Scientist: The target is an LCCL domain-containing protein from Elsinoaceae: MAVPAGTSVRQLGTLPGSFEFNKKLSDSDDKMLDLQGIGWIMRQAIKHSGVTLNIHSKTDDKGVFHLDIEQIASGGYKNWEYRPMDWEVQQKEDGAYGQIKLKSRFVDASEIGNGFLKNGFSGEVINTYSESVGLKGDQWQADQVWGIETVDGGPHYTRHIHFTRGNEVLDIRKVYDFKPTA

The starting design is a 63-residue minibinder: MSEAVLEALELWLKIAEEVYRYIKENPDNDGEEVLELLEELRDFMRKNIKSVKEQLEEEKEEQ

Predicted starting complex, target first:
Amino acid sequence: MAVPAGTSVRQLGTLPGSFEFNKKLSDSDDKMLDLQGIGWIMRQAIKHSGVTLNIHSKTDDKGVFHLDIEQIASGGYKNWEYRPMDWEVQQKEDGAYGQIKLKSRFVDASEIGNGFLKNGFSGEVINTYSESVGLKGDQWQADQVWGIETVDGGPHYTRHIHFTRGNEVLDIRKVYDFKPTA
Amino acid sequence: MSEAVLEALELWLKIAEEVYRYIKENPDNDGEEVLELLEELRDFMRKNIKSVKEQLEEEKEEQ
């Protein structure tokens, strides 16, 4: 289902509802997960899971905007992502991906240089960048733009991913449906 | 609650179907590859069981 008309990315955490991953409208991320070192069994689990995002927002006492994202997957899996929107590098240990560095910001889509990442967006978007740390061989990089774009005739929350590892380059779009609280 | 248990069982069935299809479509794979897949499946299921147990304990505490 579409988000309400005029929804901005700053409102993702205040809309009354959740976001459900739409597999039919999304590109497969299987090859990206493989390149990130995720085993075959886990990739089958991901392919067959539903994913729900519960998005929350707050502004801290330094004035920094935070997105706190609860990701719920089939079989009772739950994961939290905490994203201060200050473009400062955070380093964390992720159970699936290992050590990663990440940073996030709000930015106008016109400032995004990569055509795939900005395509379909206008105005303010979220830009988030992550990379692996300490892998054997090449490290991977993922540059993402999260925004509201028209999909299937209405505004939807989407994520565009430009992924690289060595000579591999993948462009992936993920589409989410808004599920309002009844 | 039984929803998390049912979801895990349905997911395990779907993964088992994918493993079956992989083996059937690759009849020349060796037993070592099959054992590695089964070990990974076992480890995934153990983690999933732990996650479901934790969710069930949280539900009890909320009652």
């Amino acid at each position: 289902m579409a988000v309400p008309a005029g929804t901005s990315v700053r409102q993702l955490g205040t809309l009354p509802g959740s976001f459900e991953f739409n597999k039919k409208l999304s590109d497969s991320d299987d090859k990206m997960l493989d390149l990130q070192g995720i085993g075959w069994i886990m990739r089958q689990a991901i392919k067959h899971s539903g994913v729900t995002l519960n998005i929350h927002s707050k502004t801290d006492d330094k004035g920094v905007f935070h997105l706190d994202i609860e990701q719920i997957a089939s079989g009772g899996y739950k994961n939290w992502e905490y994203r201060p929107m200050d473009w400062e590098v955070q380093q964390k240990e992720d159970g699936a991906y290992g050590q990663i560095k990440l940073k996030s910001r709000f930015v106008d889509a016109s400032e995004i240089g990569n055509g795939f990442l900005k395509n379909g967006f206008s105005g303010e978007v979220i830009n988030t960048y992550s990379e692996s740390v300490g892998l054997k061989g090449d490290q991977w990089q993922a540059d993402q733009v999260w925004g509201i774009e028209t999909v299937d005739g209405g505004p939807h929350y989407t994520r565009h991913i430009h992924f690289t590892r060595g000579n591999e380059v993948l462009d992936i779009r993920k589409v989410y449906d808004f599920k309002p609280t009844a | 609650m039984s929803e998390a248990v049912l979801e895990a069982l349905e997911l395990w069935l779907k993964i088992a179907e994918e493993v079956y299809r992989y083996i059937k479509e690759n009849p020349d794979n060796d037993g070592e590859e099959v054992l590695e897949l089964l070990e990974e499946l076992r480890d995934f299921m153990r983690k999933n069981i732990k996650s479901v147990k934790e969710q069930l304990e949280e539900e009890k505490e909320e009652q």

How does it sit?

Colleague: Its two helices cradle the target helix spanning Trp40 to His48. Binder Glu40 hydrogen-bonds to that helix's backbone, Glu18 to target His48, and Glu7 and Asn48 to target Gly75's backbone. All structures and binding effects here are computed, not measured.

Scientist: Are E7R and E18A tolerated without loss of affinity?

Colleague: No, predicted affinity falls sharply, with no reliable pose. Alanine cannot keep Glu18's bond to target His48, and arginine reverses the charge beside target Gly75. Either could matter.

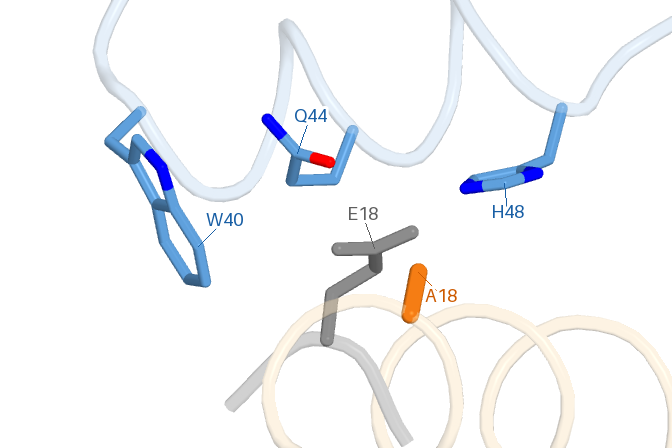
E18A near target Trp40, Gln44 and His48, with the old side chain gray, the new orange and the target blue. The close-ups each come from a single predicted structure, whose polar contacts are dashed; the discussion ignores those that don't recur across predictions.

Scientist: If I introduce I15V, R21D and E40R, does binding go down?

Colleague: Yes, predicted binding drops steeply, and the placement is uncertain. Valine shortens the side chain covering target Ile41, Gln44 and Ala45, while arginine removes Glu40's backbone-binding carboxylate. Binder Arg21 has no stable contact to lose.

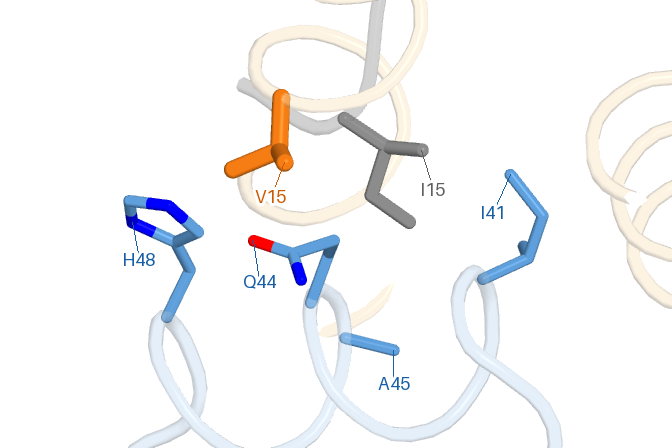
I15V, overlaid on the earlier pose, near target Ile41, Gln44, Ala45 and His48.

Scientist: Do A8H and N48W leave binding better or worse than the current lead?

Colleague: Much worse in the prediction, with no trustworthy pose. Binder Ala8 grazes target Gly75 and Asn48 bonds to it, so larger rings may crowd that spot.

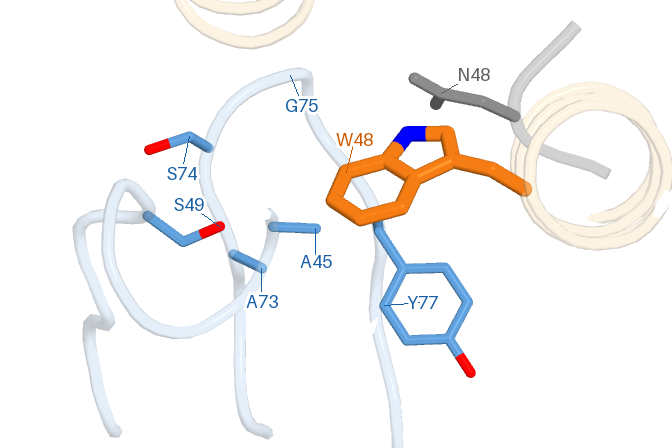
N48W near target Ala45, Ser49, Gly75 and Tyr77.

Scientist: Is affinity preserved with K14N and F44W?

Colleague: Yes, predicted affinity even improves, making this mutant the current lead. Asn14 meets target His48 as lysine did, and Trp44 covers target Ile41, Met42 and Ala45 as phenylalanine did. The unchanged partners don't explain the gain.

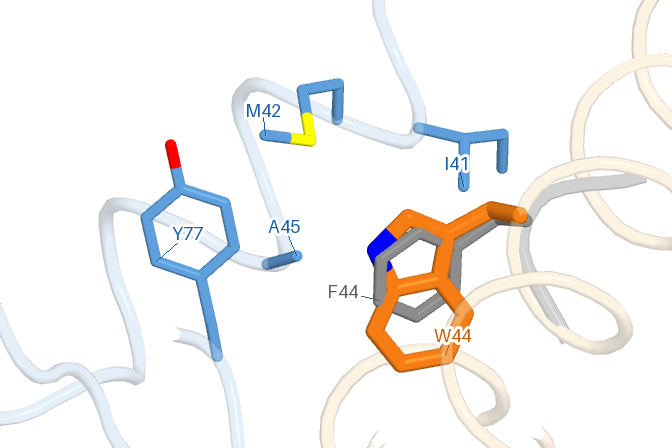
F44W against target Ile41, Met42, Ala45 and Tyr77.

Scientist: If I add E18H and Q55Y, does binding drop?

Colleague: Yes, heavily in the prediction, and no pose is dependable. Histidine replaces the carboxylate bonded to target His48, a plausible cost, though tyrosine also adds bulk where Gln55 brushes target Gly76.

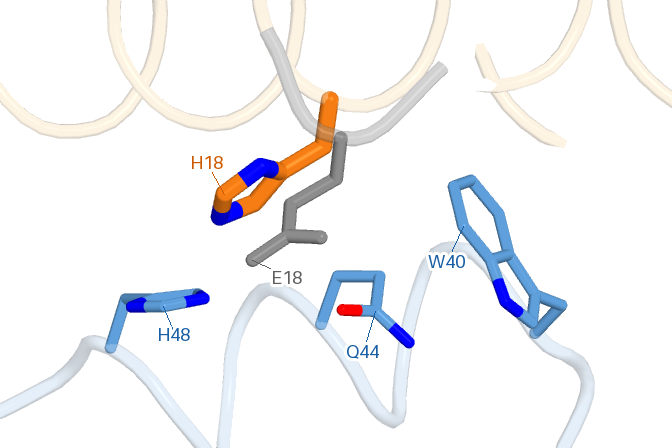
E18H near target Trp40, Gln44 and His48.

Scientist: Tell me how the mutant with V19I and E40Y compares with the current lead at binding the target.

Colleague: Far worse, as modelled, without a settled pose. Isoleucine adds little bulk against target Trp40, so I suspect tyrosine more. Binder Glu40 probably accepts hydrogen bonds from exposed amides at the target helix's start, which suits a carboxylate.

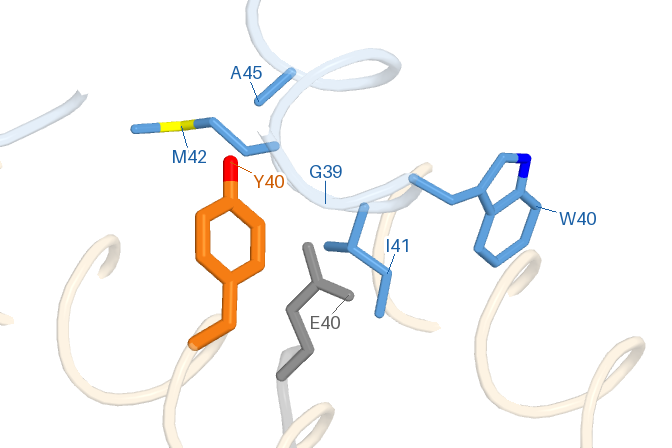
E40Y near target Gly39, Trp40, Ile41 and Met42.

Scientist: Are E7R, E18R and E40G tolerated?

Colleague: No, much predicted affinity is lost, along with any clear pose. In the current lead, Glu7 only skims target Ser74 and Gly75, but the other edits remove the carboxylates holding target His48 and the helix backbone.

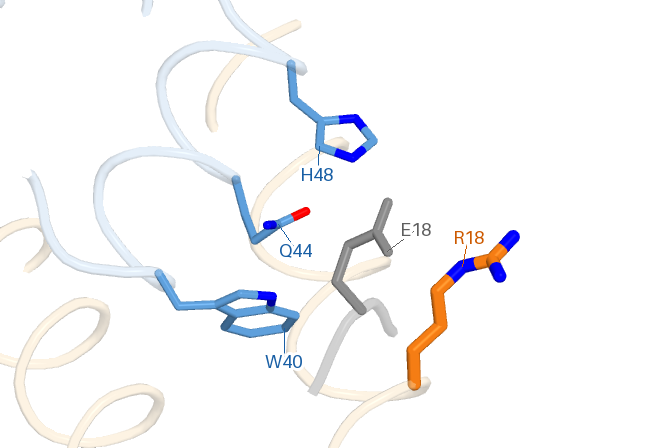
E18R, overlaid on the earlier pose, near target Trp40, Gln44 and His48.

Scientist: Does binding go down with L11M, V19Q and N48W?

Colleague: Yes, predicted binding plunges, and the pose is unreliable. Flexible methionine replaces the leucine on target Ala45 and His48, polar glutamine replaces the valine on target Trp40, and tryptophan again displaces the asparagine bonded to target Gly75.

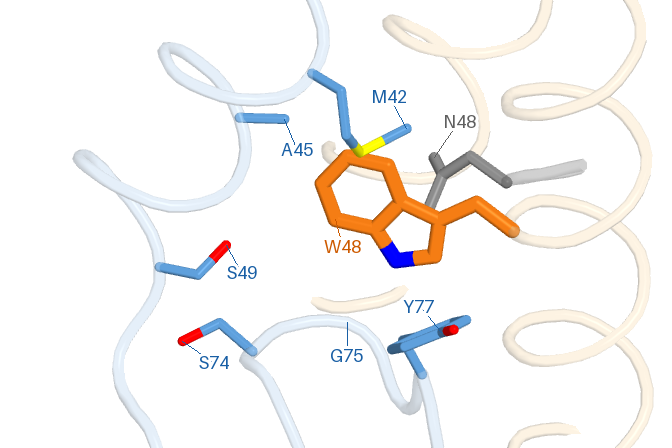
N48W near target Met42, Ala45, Gly75 and Tyr77.

Scientist: Is binding better or worse with L37T and E40V?

Colleague: Predicted to be much worse, with no convincing placement. Threonine is shorter and more polar than the leucine against target Trp40 and Ile41, and valine cannot make Glu40's hydrogen bonds.

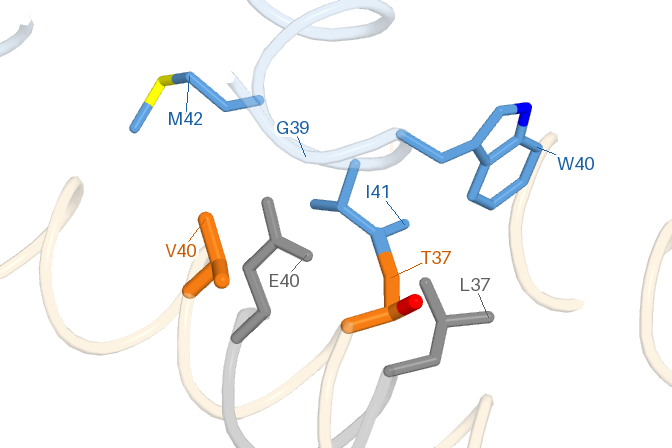
E40V and L37T near target Gly39, Trp40, Ile41 and Met42.

Scientist: Can it take V19Y, L37R and E58N without losing affinity?

Colleague: No, computed affinity falls far, leaving the pose in doubt. Bulk and charge replace the compact hydrophobic residues around target Trp40, and asparagine cannot keep Glu58's salt bridge to target Lys78.

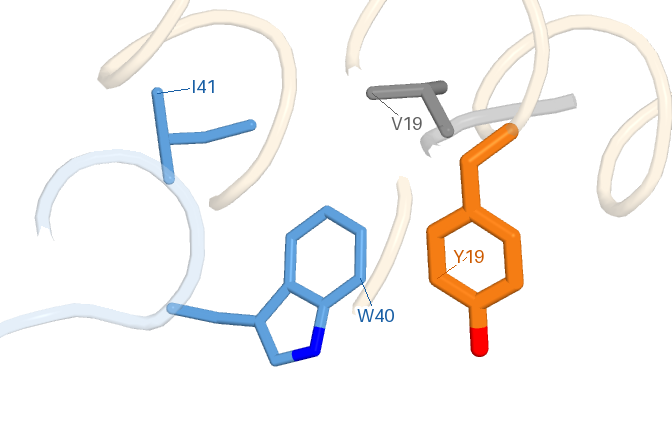
V19Y, overlaid on the earlier pose, near target Trp40 and Ile41.

Scientist: If I introduce E18D, W44F and N48T, does binding go down?

Colleague: No, predicted binding goes up, and this becomes the current lead. Asp18 gives up target Trp40 but keeps the His48 bond. The restored Phe44 also reaches target Tyr77, and Thr48 hydrogen-bonds to Tyr77 where asparagine held Gly75. Binder Glu40 gains a bond to target Met42's backbone. The fit may be snugger, but no single edit can be credited.

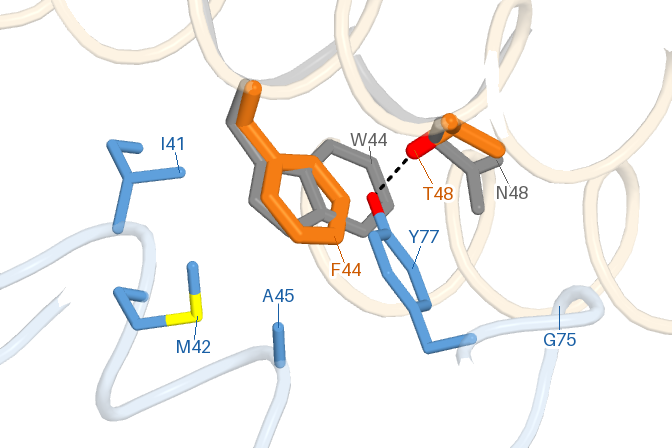
W44F and N48T near target Ile41, Met42, Ala45, Gly75 and Tyr77.

Scientist: Do L37A and K47Q leave it binding better or worse?

Colleague: Far worse, by prediction. Ala37 loses target Trp40 and only grazes Ile41. Gln47 rests more fully on target Tyr77 than lysine did, so the lost hydrophobic cover is the likelier cause.

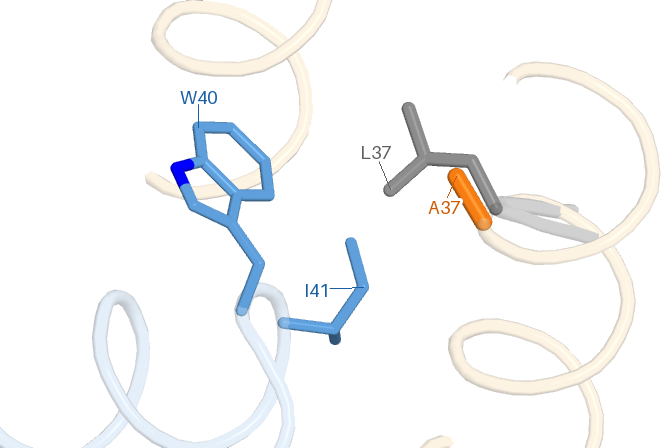
L37A near target Trp40 and Ile41.

Scientist: Are N14D and V52D tolerated?

Colleague: No, predicted affinity drops greatly. Asp14 still meets target His48, but Asp52 loses valine's slight touch on target Gly75. Binder Glu40's bond to target Met42 and Glu58's salt bridge also disappear, suggesting the added charges shift the binder.

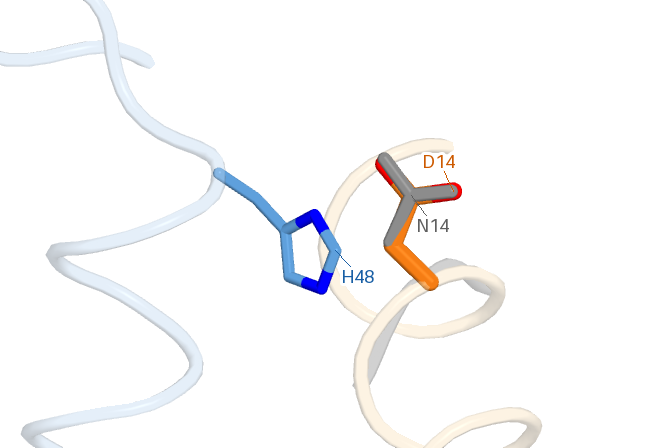
N14D beside target His48.

Scientist: With S51N and Q55R, does binding fall?

Colleague: No, it is predicted to rise, so this mutant is now the current lead. Asn51 keeps serine's contact with target Tyr77 and adds Gly76, while Arg55 lies against Gly76, which glutamine only brushed. The longer side chains probably cover this strand better.

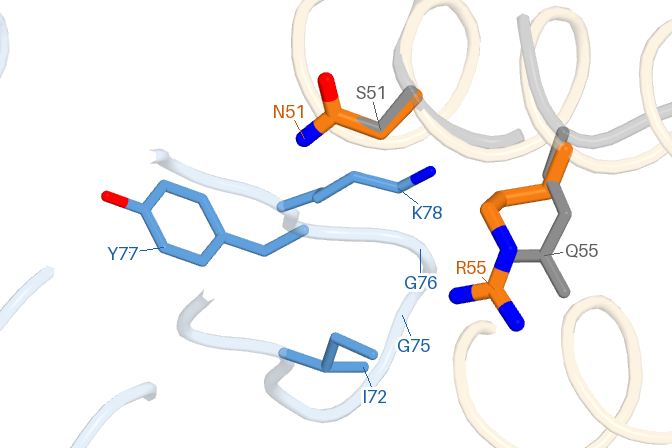
S51N and Q55R near target Gly75, Gly76, Tyr77 and Lys78.

Scientist: Better or worse with D18N and E40K?

Colleague: Much worse in the model, with no credible pose. Asparagine removes the charge beside target His48, and lysine cannot accept the backbone hydrogen bonds that Glu40 does.

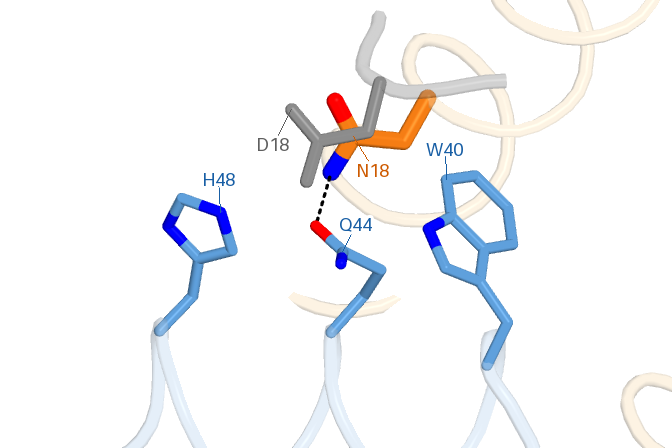
D18N near target Trp40, Gln44 and His48.

Scientist: Does affinity survive I15Q and E40L?

Colleague: No, predicted affinity falls steeply, and the pose is unresolved. Glutamine puts a polar group against target Ile41 and Ala45, while leucine offers the target's backbone no bonding partner.

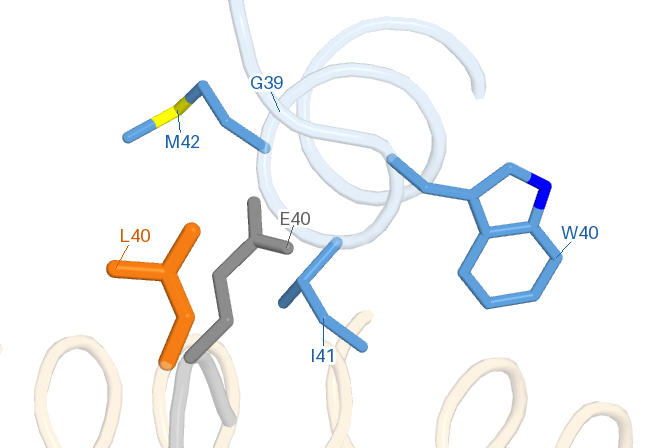
E40L, overlaid on the earlier pose, near target Gly39, Trp40, Ile41 and Met42.

Scientist: Which design is best overall?

Colleague: The one carrying K14N, E18D, N48T, S51N and Q55R, confidently placed and predicted to bind far better than the start: MSEAVLEALELWLNIAEDVYRYIKENPDNDGEEVLELLEELRDFMRKTIKNVKERLEEEKEEQ

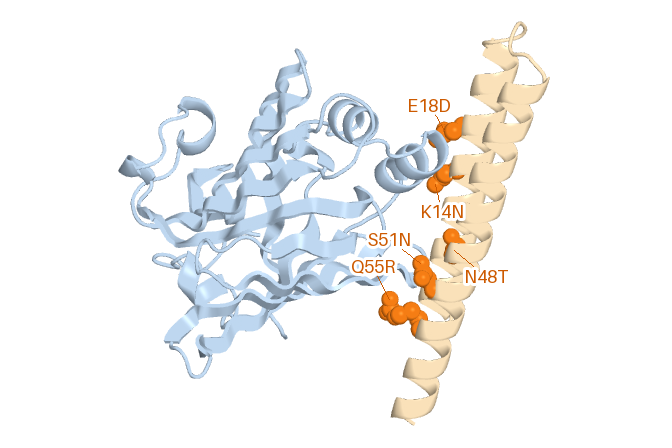
The final complex, target pale blue and binder pale orange, with side chains that differ from the start as orange spheres.

Scientist: So what does this target want from a binder?

Colleague: The predictions favor hydrophobic cover for target Trp40, Ile41, Met42 and Ala45, supplied by binder Leu11, Ile15, Val19, Tyr22, Leu37, Leu41 and an aromatic residue at 44. They favor Glu40 against the target helix's backbone and an acidic residue at 18 for target His48. Along the target strand, Asn51 and Arg55 cover Gly76, and Glu58 pairs with Lys78. Thr48 stays, though its bonds to target Tyr77 are not evident in the final model.

They disfavor losing the carboxylate at binder position 18 or 40, small or polar replacements at 15 and 37, tryptophan at 48, and aspartates at 14 and 52 together. Every mutant combines edits, so these single-position preferences remain inferences.